# Fitting a helical minibinder to a ChrR-like cupin

The surface covered by this binder belongs to a ChrR-like cupin domain-containing protein from Bacillales. Its strands supply a largely hydrophobic floor, bordered by loops and a short helical stretch that mix nonpolar and charged side chains. The binder has 64 residues and three helices.

Target sequence: METENKHKLIKWEEMNWEPGIYENTEMSYLYEDEQGRLCFLVKLHPGSFIPMHDHPRREFAYLIKGDLILNENEVMKEGDFLTAGLAESHDVRTENGALLYVFIDYHVIRQRIVEIETTS

Starting binder: SEEEDASILRKVIKALRELPKENKNVGEDDAVKIAKEYLKEHGNTSPNIKKKVYRLIIVFLFFV

All structures and binding outcomes here are computed predictions, not laboratory measurements. Each mutant is built from the incumbent, the best design so far, and compared with it. Changes are always in the binder, and they carry forward only when a mutant becomes the incumbent.

## K40->Q and F63->L

Binder K40 has no lasting contact, while F63 rests against target Y22, M27 and I50 and hydrogen-bonds through its backbone to H53. The mutant ranks about level with the start. Leucine loses M27 but keeps the rest, suggesting that an aromatic ring is dispensable here.

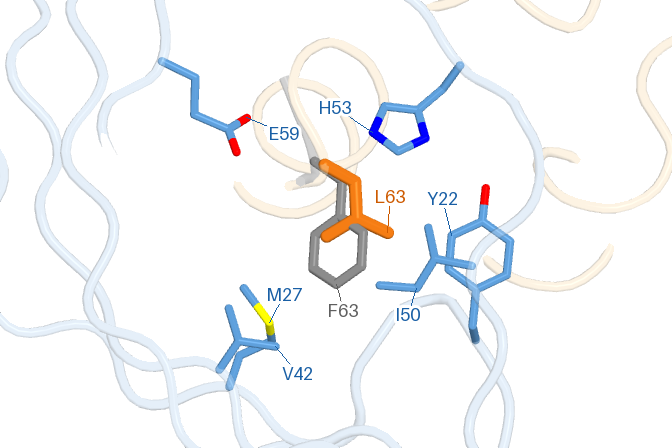
F63->L, with the old side chain gray, the new one orange, and target residues including Y22, M27 and I50 blue. The close-ups each come from a single predicted structure, whose polar contacts are dashed; the discussion ignores those that don't recur across predictions.

## R17->V, K24->N, L56->F and V64->H

Binder R17 engages target I21, Y22 and E23, K24 grazes D54, L56 touches I21, and V64 meets H53, E59 and L100. Together the changes are predicted to diminish binding. No reliable pose emerges, although valine necessarily forfeits the salt bridge to target E23.

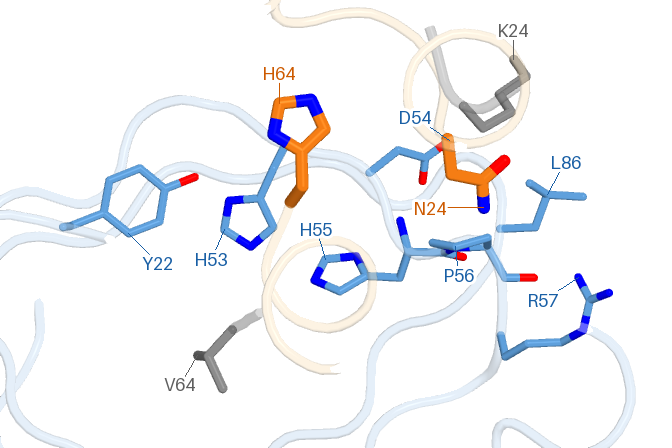
V64->H and K24->N, laid onto the earlier pose near target H53, D54 and P56.

## F62->S and F63->M

Binder F62 lies among target P56, R57, I104, Y106 and I109, and F63 against Y22, M27 and I50. Predicted binding hardly moves. Serine hydrogen-bonds to the target's R57 backbone, and methionine trades I50 for F40 and V42, perhaps offsetting the loss of both rings.

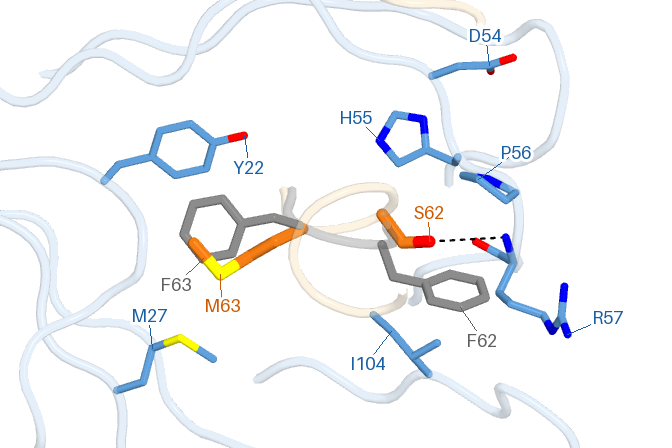
F62->S and F63->M with target Y22, M27, R57 and I104.

## K21->R and F62->W

Binder K21 leans on target H53, and F62 occupies the space between P56 and Y106. The ranking is essentially unchanged. Arginine keeps its neighbor, while tryptophan adds target E59 and a hydrogen bond to the R57 backbone. Extra bulk seems to fit without bringing an advantage.

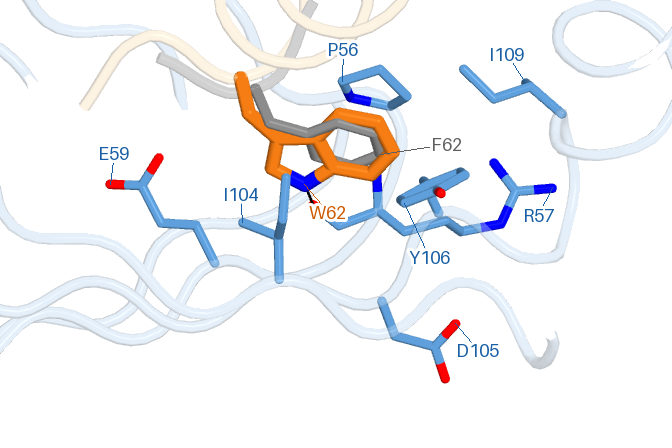
F62->W among target P56, R57, E59 and Y106.

## K36->F, I58->T and F62->S

Binder K36 touches target I116. I58 covers target I104, Y106 and I113, sharing the first two with F62. This mutant ranks lower, and its placement is uncertain. Making both 58 and 62 small and polar may leave their shared hydrophobic patch poorly covered.

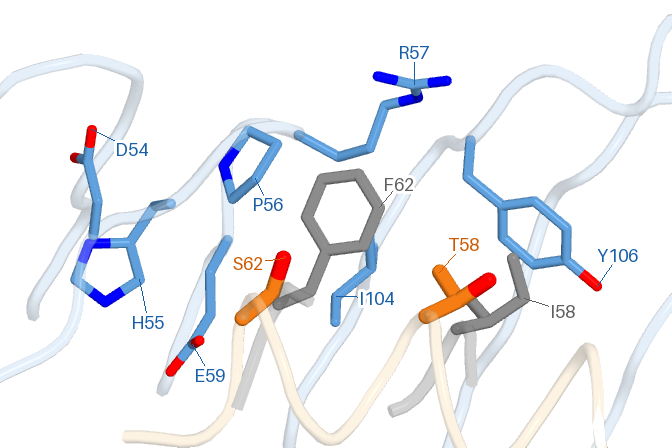
I58->T and F62->S near target P56, I104 and Y106.

## K36->F and F63->M

Binder K36 sits in the second helix against target I116, and F63 in the tail against Y22, M27 and I50. The pair leaves predicted binding much as it was. F36 meets target I113 and E117, and M63 meets Y22, I50 and H53, apparently an even exchange.

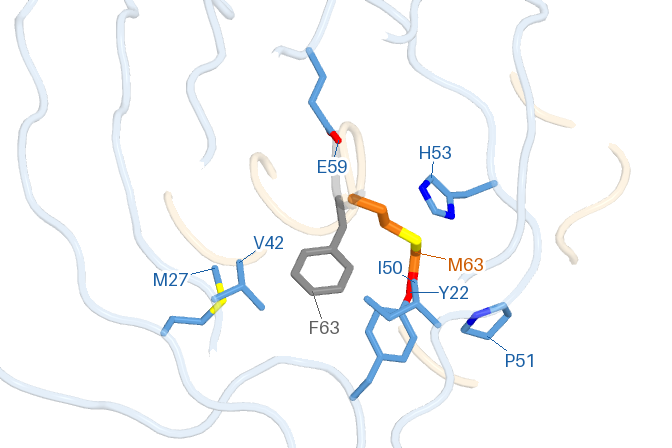
F63->M beside target Y22, I50 and H53.

## L39->F, I58->V and L61->A

Binder L39 lacks a steady partner, I58 covers target I104, Y106 and I113, and L61 touches P56 and I109. The mutant roughly ties with the incumbent. Valine contacts target L38 and Y106, alanine only skims the old partners, and F39 reaches I116, which may compensate for the trimming.

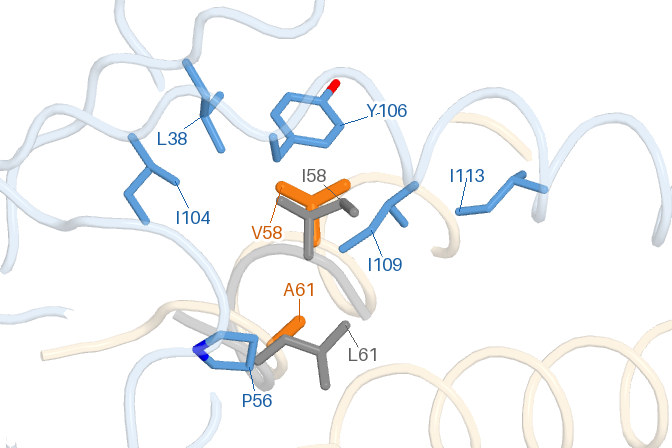
I58->V and L61->A with target L38, P56, Y106 and I109.

## V32->A and V59->S

Binder V32 contacts target I116, while V59 nestles among I21, M27 and Y29. The rank stays about the same. The pose is too doubtful to explain why shedding nonpolar surface costs so little.

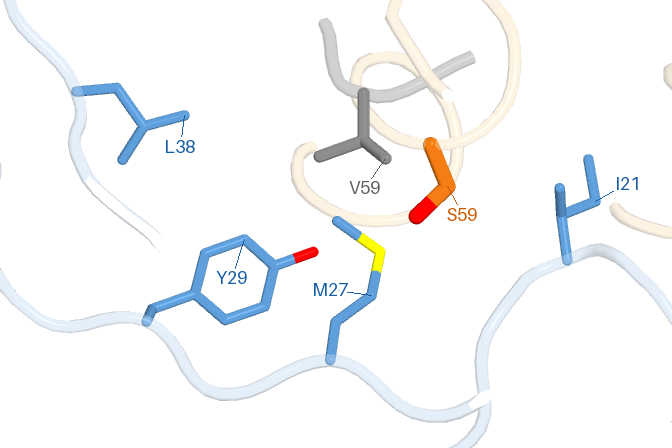
V59->S near target I21, M27 and Y29.

## D29->P, Y54->L, I58->L and F62->R

Binder D29 pairs with target R112, Y54 and I58 share I113, and F62 lies between P56 and Y106. The combination is predicted to diminish binding and yields no dependable pose. Proline may disturb the second helix, and arginine may be repelled by target R57, but neither effect is isolated.

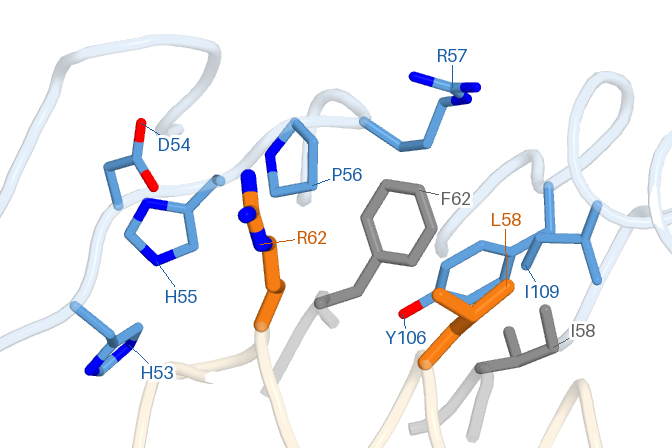
F62->R and I58->L near target P56, R57 and Y106.

## Y54->R and F62->S

In the binder's third helix, Y54 touches only target I113, whereas F62 spans P56, R57, I104, Y106 and I109. This pair is predicted to boost binding greatly, and the mutant becomes the incumbent.

R54 keeps target I113 and forms salt bridges with E32 and E117, linking a strand to the helical stretch. S62 fits against target R57 and I104, and the binder's first helix gains contact with P19. Arginine plausibly suits its site because it offers a nonpolar stem and a positive tip. Earlier mutants containing F62->S bring no gain, which points toward R54, though the two changes may cooperate.

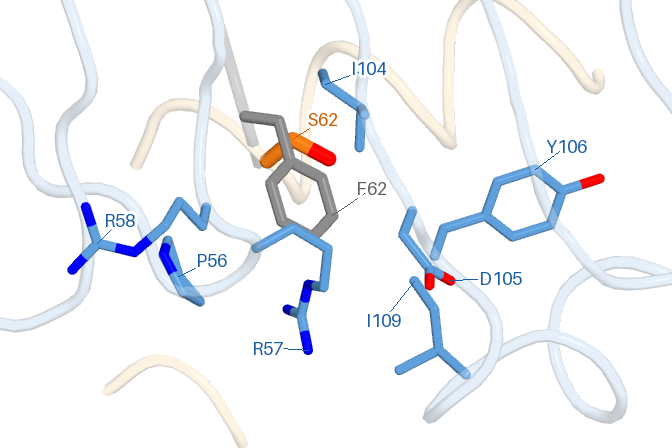
F62->S among target P56, R57, I104 and Y106.

## K50->R and F63->M

Binder K50 lies against target E117. F63 now contacts target F40, H53, H55, E59 and I104, with a backbone hydrogen bond to Y22. The mutant ranks lower. Arginine retains E117, but methionine keeps only H53, so thinner packing around the tail may contribute.

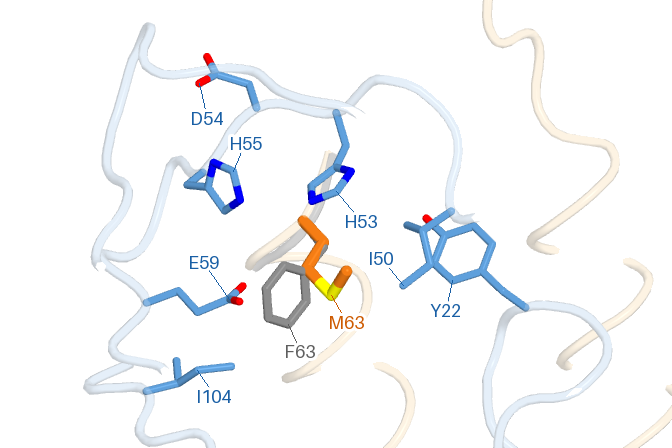
F63->M with target Y22, H53, H55 and E59.

## K24->P, I34->L, K36->F and I58->T

Binder K24 brushes target P56 and L86, and I34 has no regular partner. K36 meets target E115 and I116, and I58 meets L38, Y106 and I113. These changes are predicted to diminish binding sharply. P24 and L34 make no lasting contact, F36 shifts to target I113 and E117, and T58 keeps only Y106. Poorer hydrophobic cover and the loss of R54's bridge to target E32 are likely contributors.

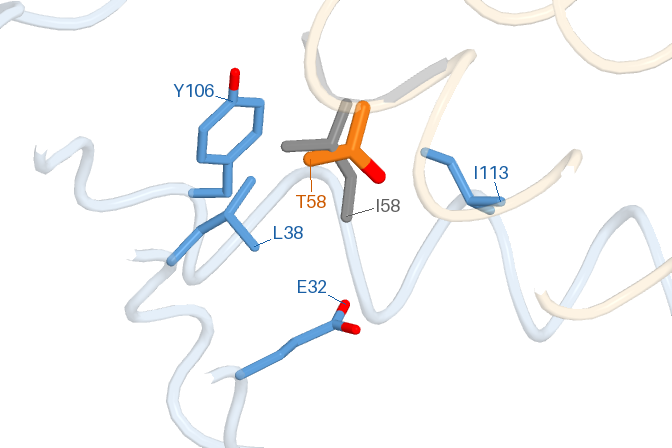
I58->T with target E32, L38, Y106 and I113.

## K24->A, K36->F and F63->M

Binder K24 is at the fringe near target P56, K36 adjoins E115 and I116, and F63 lies among F40, H53 and their neighbors. The mutant ranks far lower. Without a trustworthy pose, contacts cannot explain the drop.

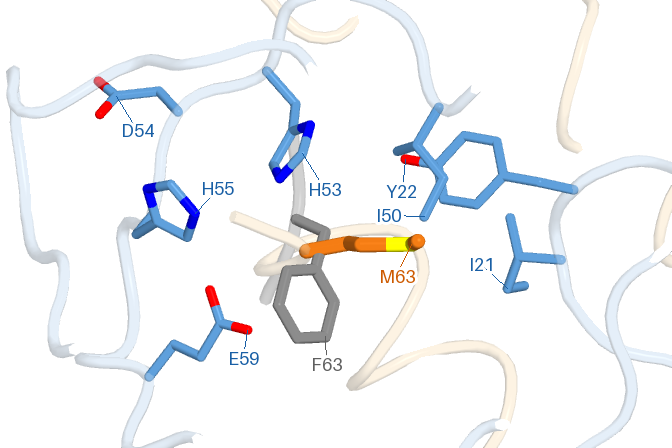
F63->M, laid onto the earlier pose near target Y22, I50 and H53.

## P20->G, K24->A, N25->H and F63->M

Binder P20 and N25 have no steady partners, K24 skims target P56 and L86, and F63 fills the site by F40 and H53. This mutant ranks higher and takes over as incumbent.

A24 rests on target M52 and shares a backbone hydrogen bond with D54, which also bonds to binder H25. G20 makes only glancing contact. M63 touches target V42, with backbone bonds to H53 and H55, while the first helix gives up contacts with P19 and gains others with I21 and E23. Removing proline may let the following loop settle against the target. Because K24->A and F63->M also occur in the preceding mutant, context appears to matter.

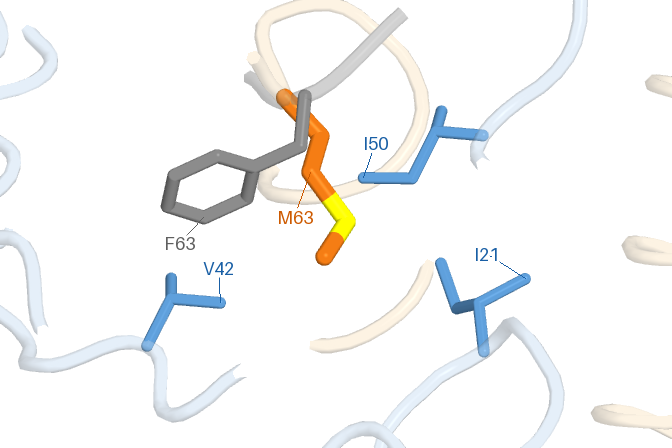
F63->M near target I21, V42 and I50, with the old binder laid onto the new pose.

## D29->E, K50->L and S62->E

Binder D29 pairs with target R112, K50 touches E117 and bonds to the T119 backbone, and S62 abuts R57 and I104. The changes are predicted to diminish binding substantially, and the pose is unresolved. Leucine cannot supply lysine's side-chain hydrogen bond, and glutamate at 62 may sit badly near target E59.

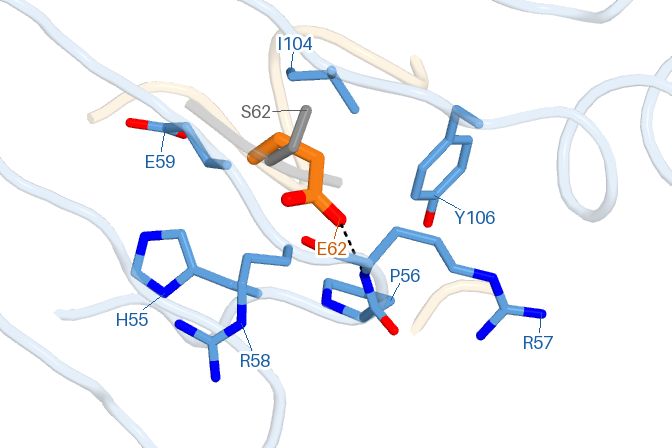
S62->E near target R57, E59 and I104.

## S7->A, K36->F, K40->R and I58->T

Binder S7 has no stable contact, K36 forms a salt bridge with target E115, K40 touches T119, and I58 covers L38, I104, Y106 and I113. The result ranks much lower. A7 and R40 find no steady partner, F36 moves to target I113 and E117, and T58 loses I104 and I113. The missing charge pair and reduced packing could both matter.

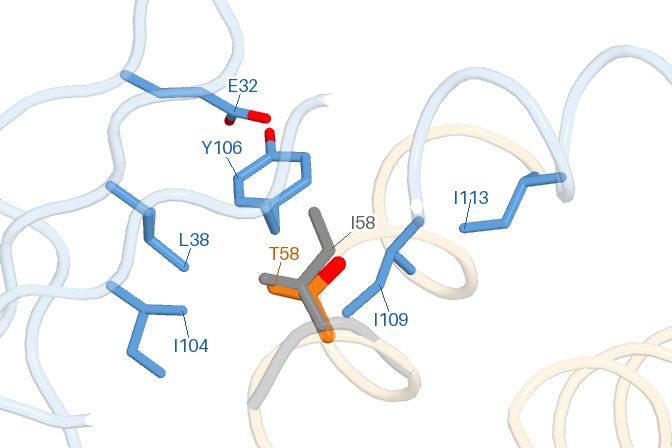
I58->T among target L38, I104, Y106 and I113.

## V26->A, N44->Y, N48->S and K50->R

Binder V26 grazes target D54 and P56, neither asparagine has a steady contact, and K50 engages E117 and the T119 backbone. This set is predicted to diminish binding. Of the new residues only R50 holds contact, lying along target I116, E117 and T119 without the hydrogen bond. Binder H25 also releases target D54, so lost polar links may outweigh the added packing.

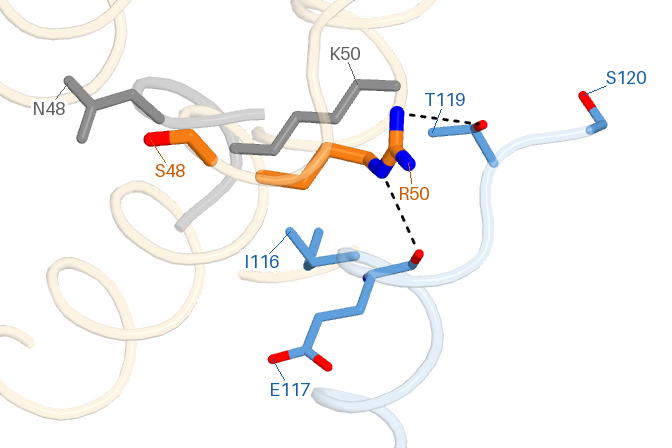
K50->R and N48->S near target I116, E117 and T119.

## R55->Y and V59->W

Binder R55 rests on target Y29 and pairs with E32, while V59 sits among M27, Y29 and F40. The aromatic pair ranks lower. Tyrosine keeps Y29 but cannot form the salt bridge. Tryptophan retains target M27 and turns toward G20, I21 and T25, perhaps because it is too large for valine's niche.

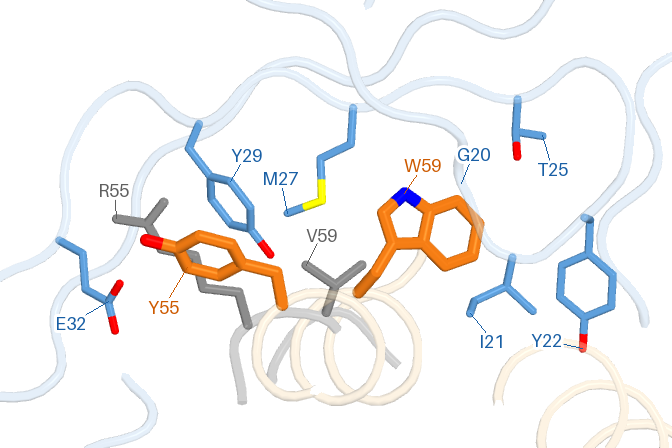
R55->Y and V59->W with target I21, M27, Y29 and E32.

## I13->R, E28->T and K52->R

Binder I13 touches target I21, E28 pairs with R57 and contacts I109, and K52 scarcely reaches E18. The changes are predicted to boost binding, and the mutant replaces the incumbent. R13 lies on target P19 and bonds to its backbone, R52 forms a salt bridge with E18, and T28 keeps only I109. The new links to one target loop plausibly outweigh the lost bridge, though no single change can be credited.

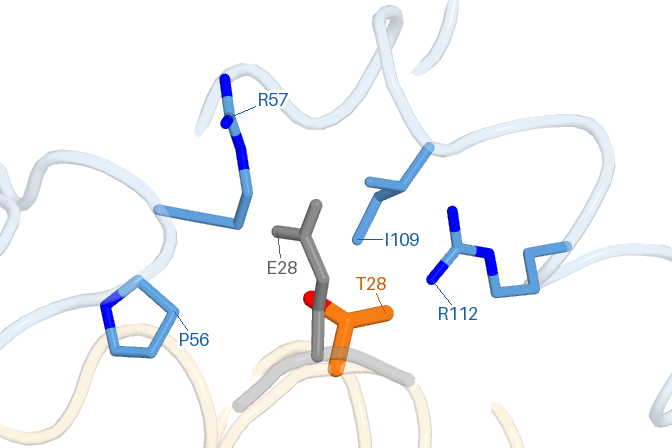
E28->T near target R57, I109 and R112.

## What this target wants from a binder

The best design carries I13->R, P20->G, K24->A, N25->H, E28->T, K52->R, Y54->R, F62->S and F63->M. It ranks far higher than the start, and its interface is modelled with confidence.

Final binder: SEEEDASILRKVRKALRELGKENAHVGTDDAVKIAKEYLKEHGNTSPNIKKRVRRLIIVFLSMV

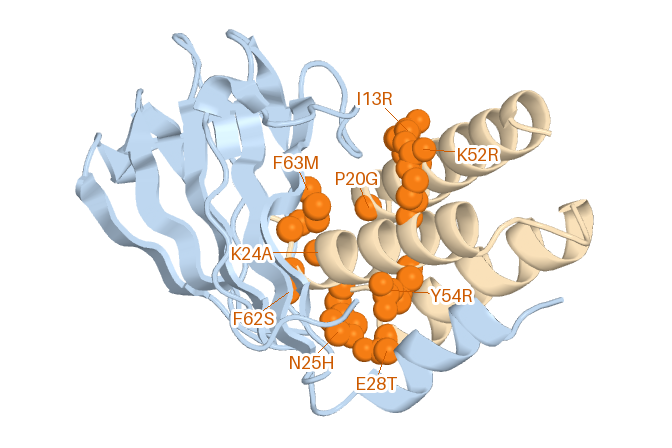
The whole final complex, with the target pale blue, the binder pale orange and side chains that differ from the start as orange spheres.

The predictions favor a third helix with a hydrophobic center and positive flanks. Binder I58 covers target L38, I104, Y106 and I113, and compact V59 fits M27, Y29 and F40. Arginines at 52, 54 and 55 meet the target's acidic E18, E32 and E117, while lysines at 36 and 50 hold E115 and the T119 backbone.

Along the target's loops, they favor hydrogen bonding. Binder R13 and R17 bond to the backbone of target P19 and I21, A24 and H25 engage D54, and the main chain of residues 61, 63 and 64 reaches R57, H53, E59 and H90. Neither 62 nor 63 needs a ring, since serine and methionine serve in this setting.

The cautions all come from combined changes. The predictions disfavor threonine at 58 together with phenylalanine at 36, charged side chains at 62, replacing lysine at 50, and paired aromatics at 55 and 59. Around the rim, they generally favor keeping a salt bridge or hydrogen bond over trading it for a bulkier side chain.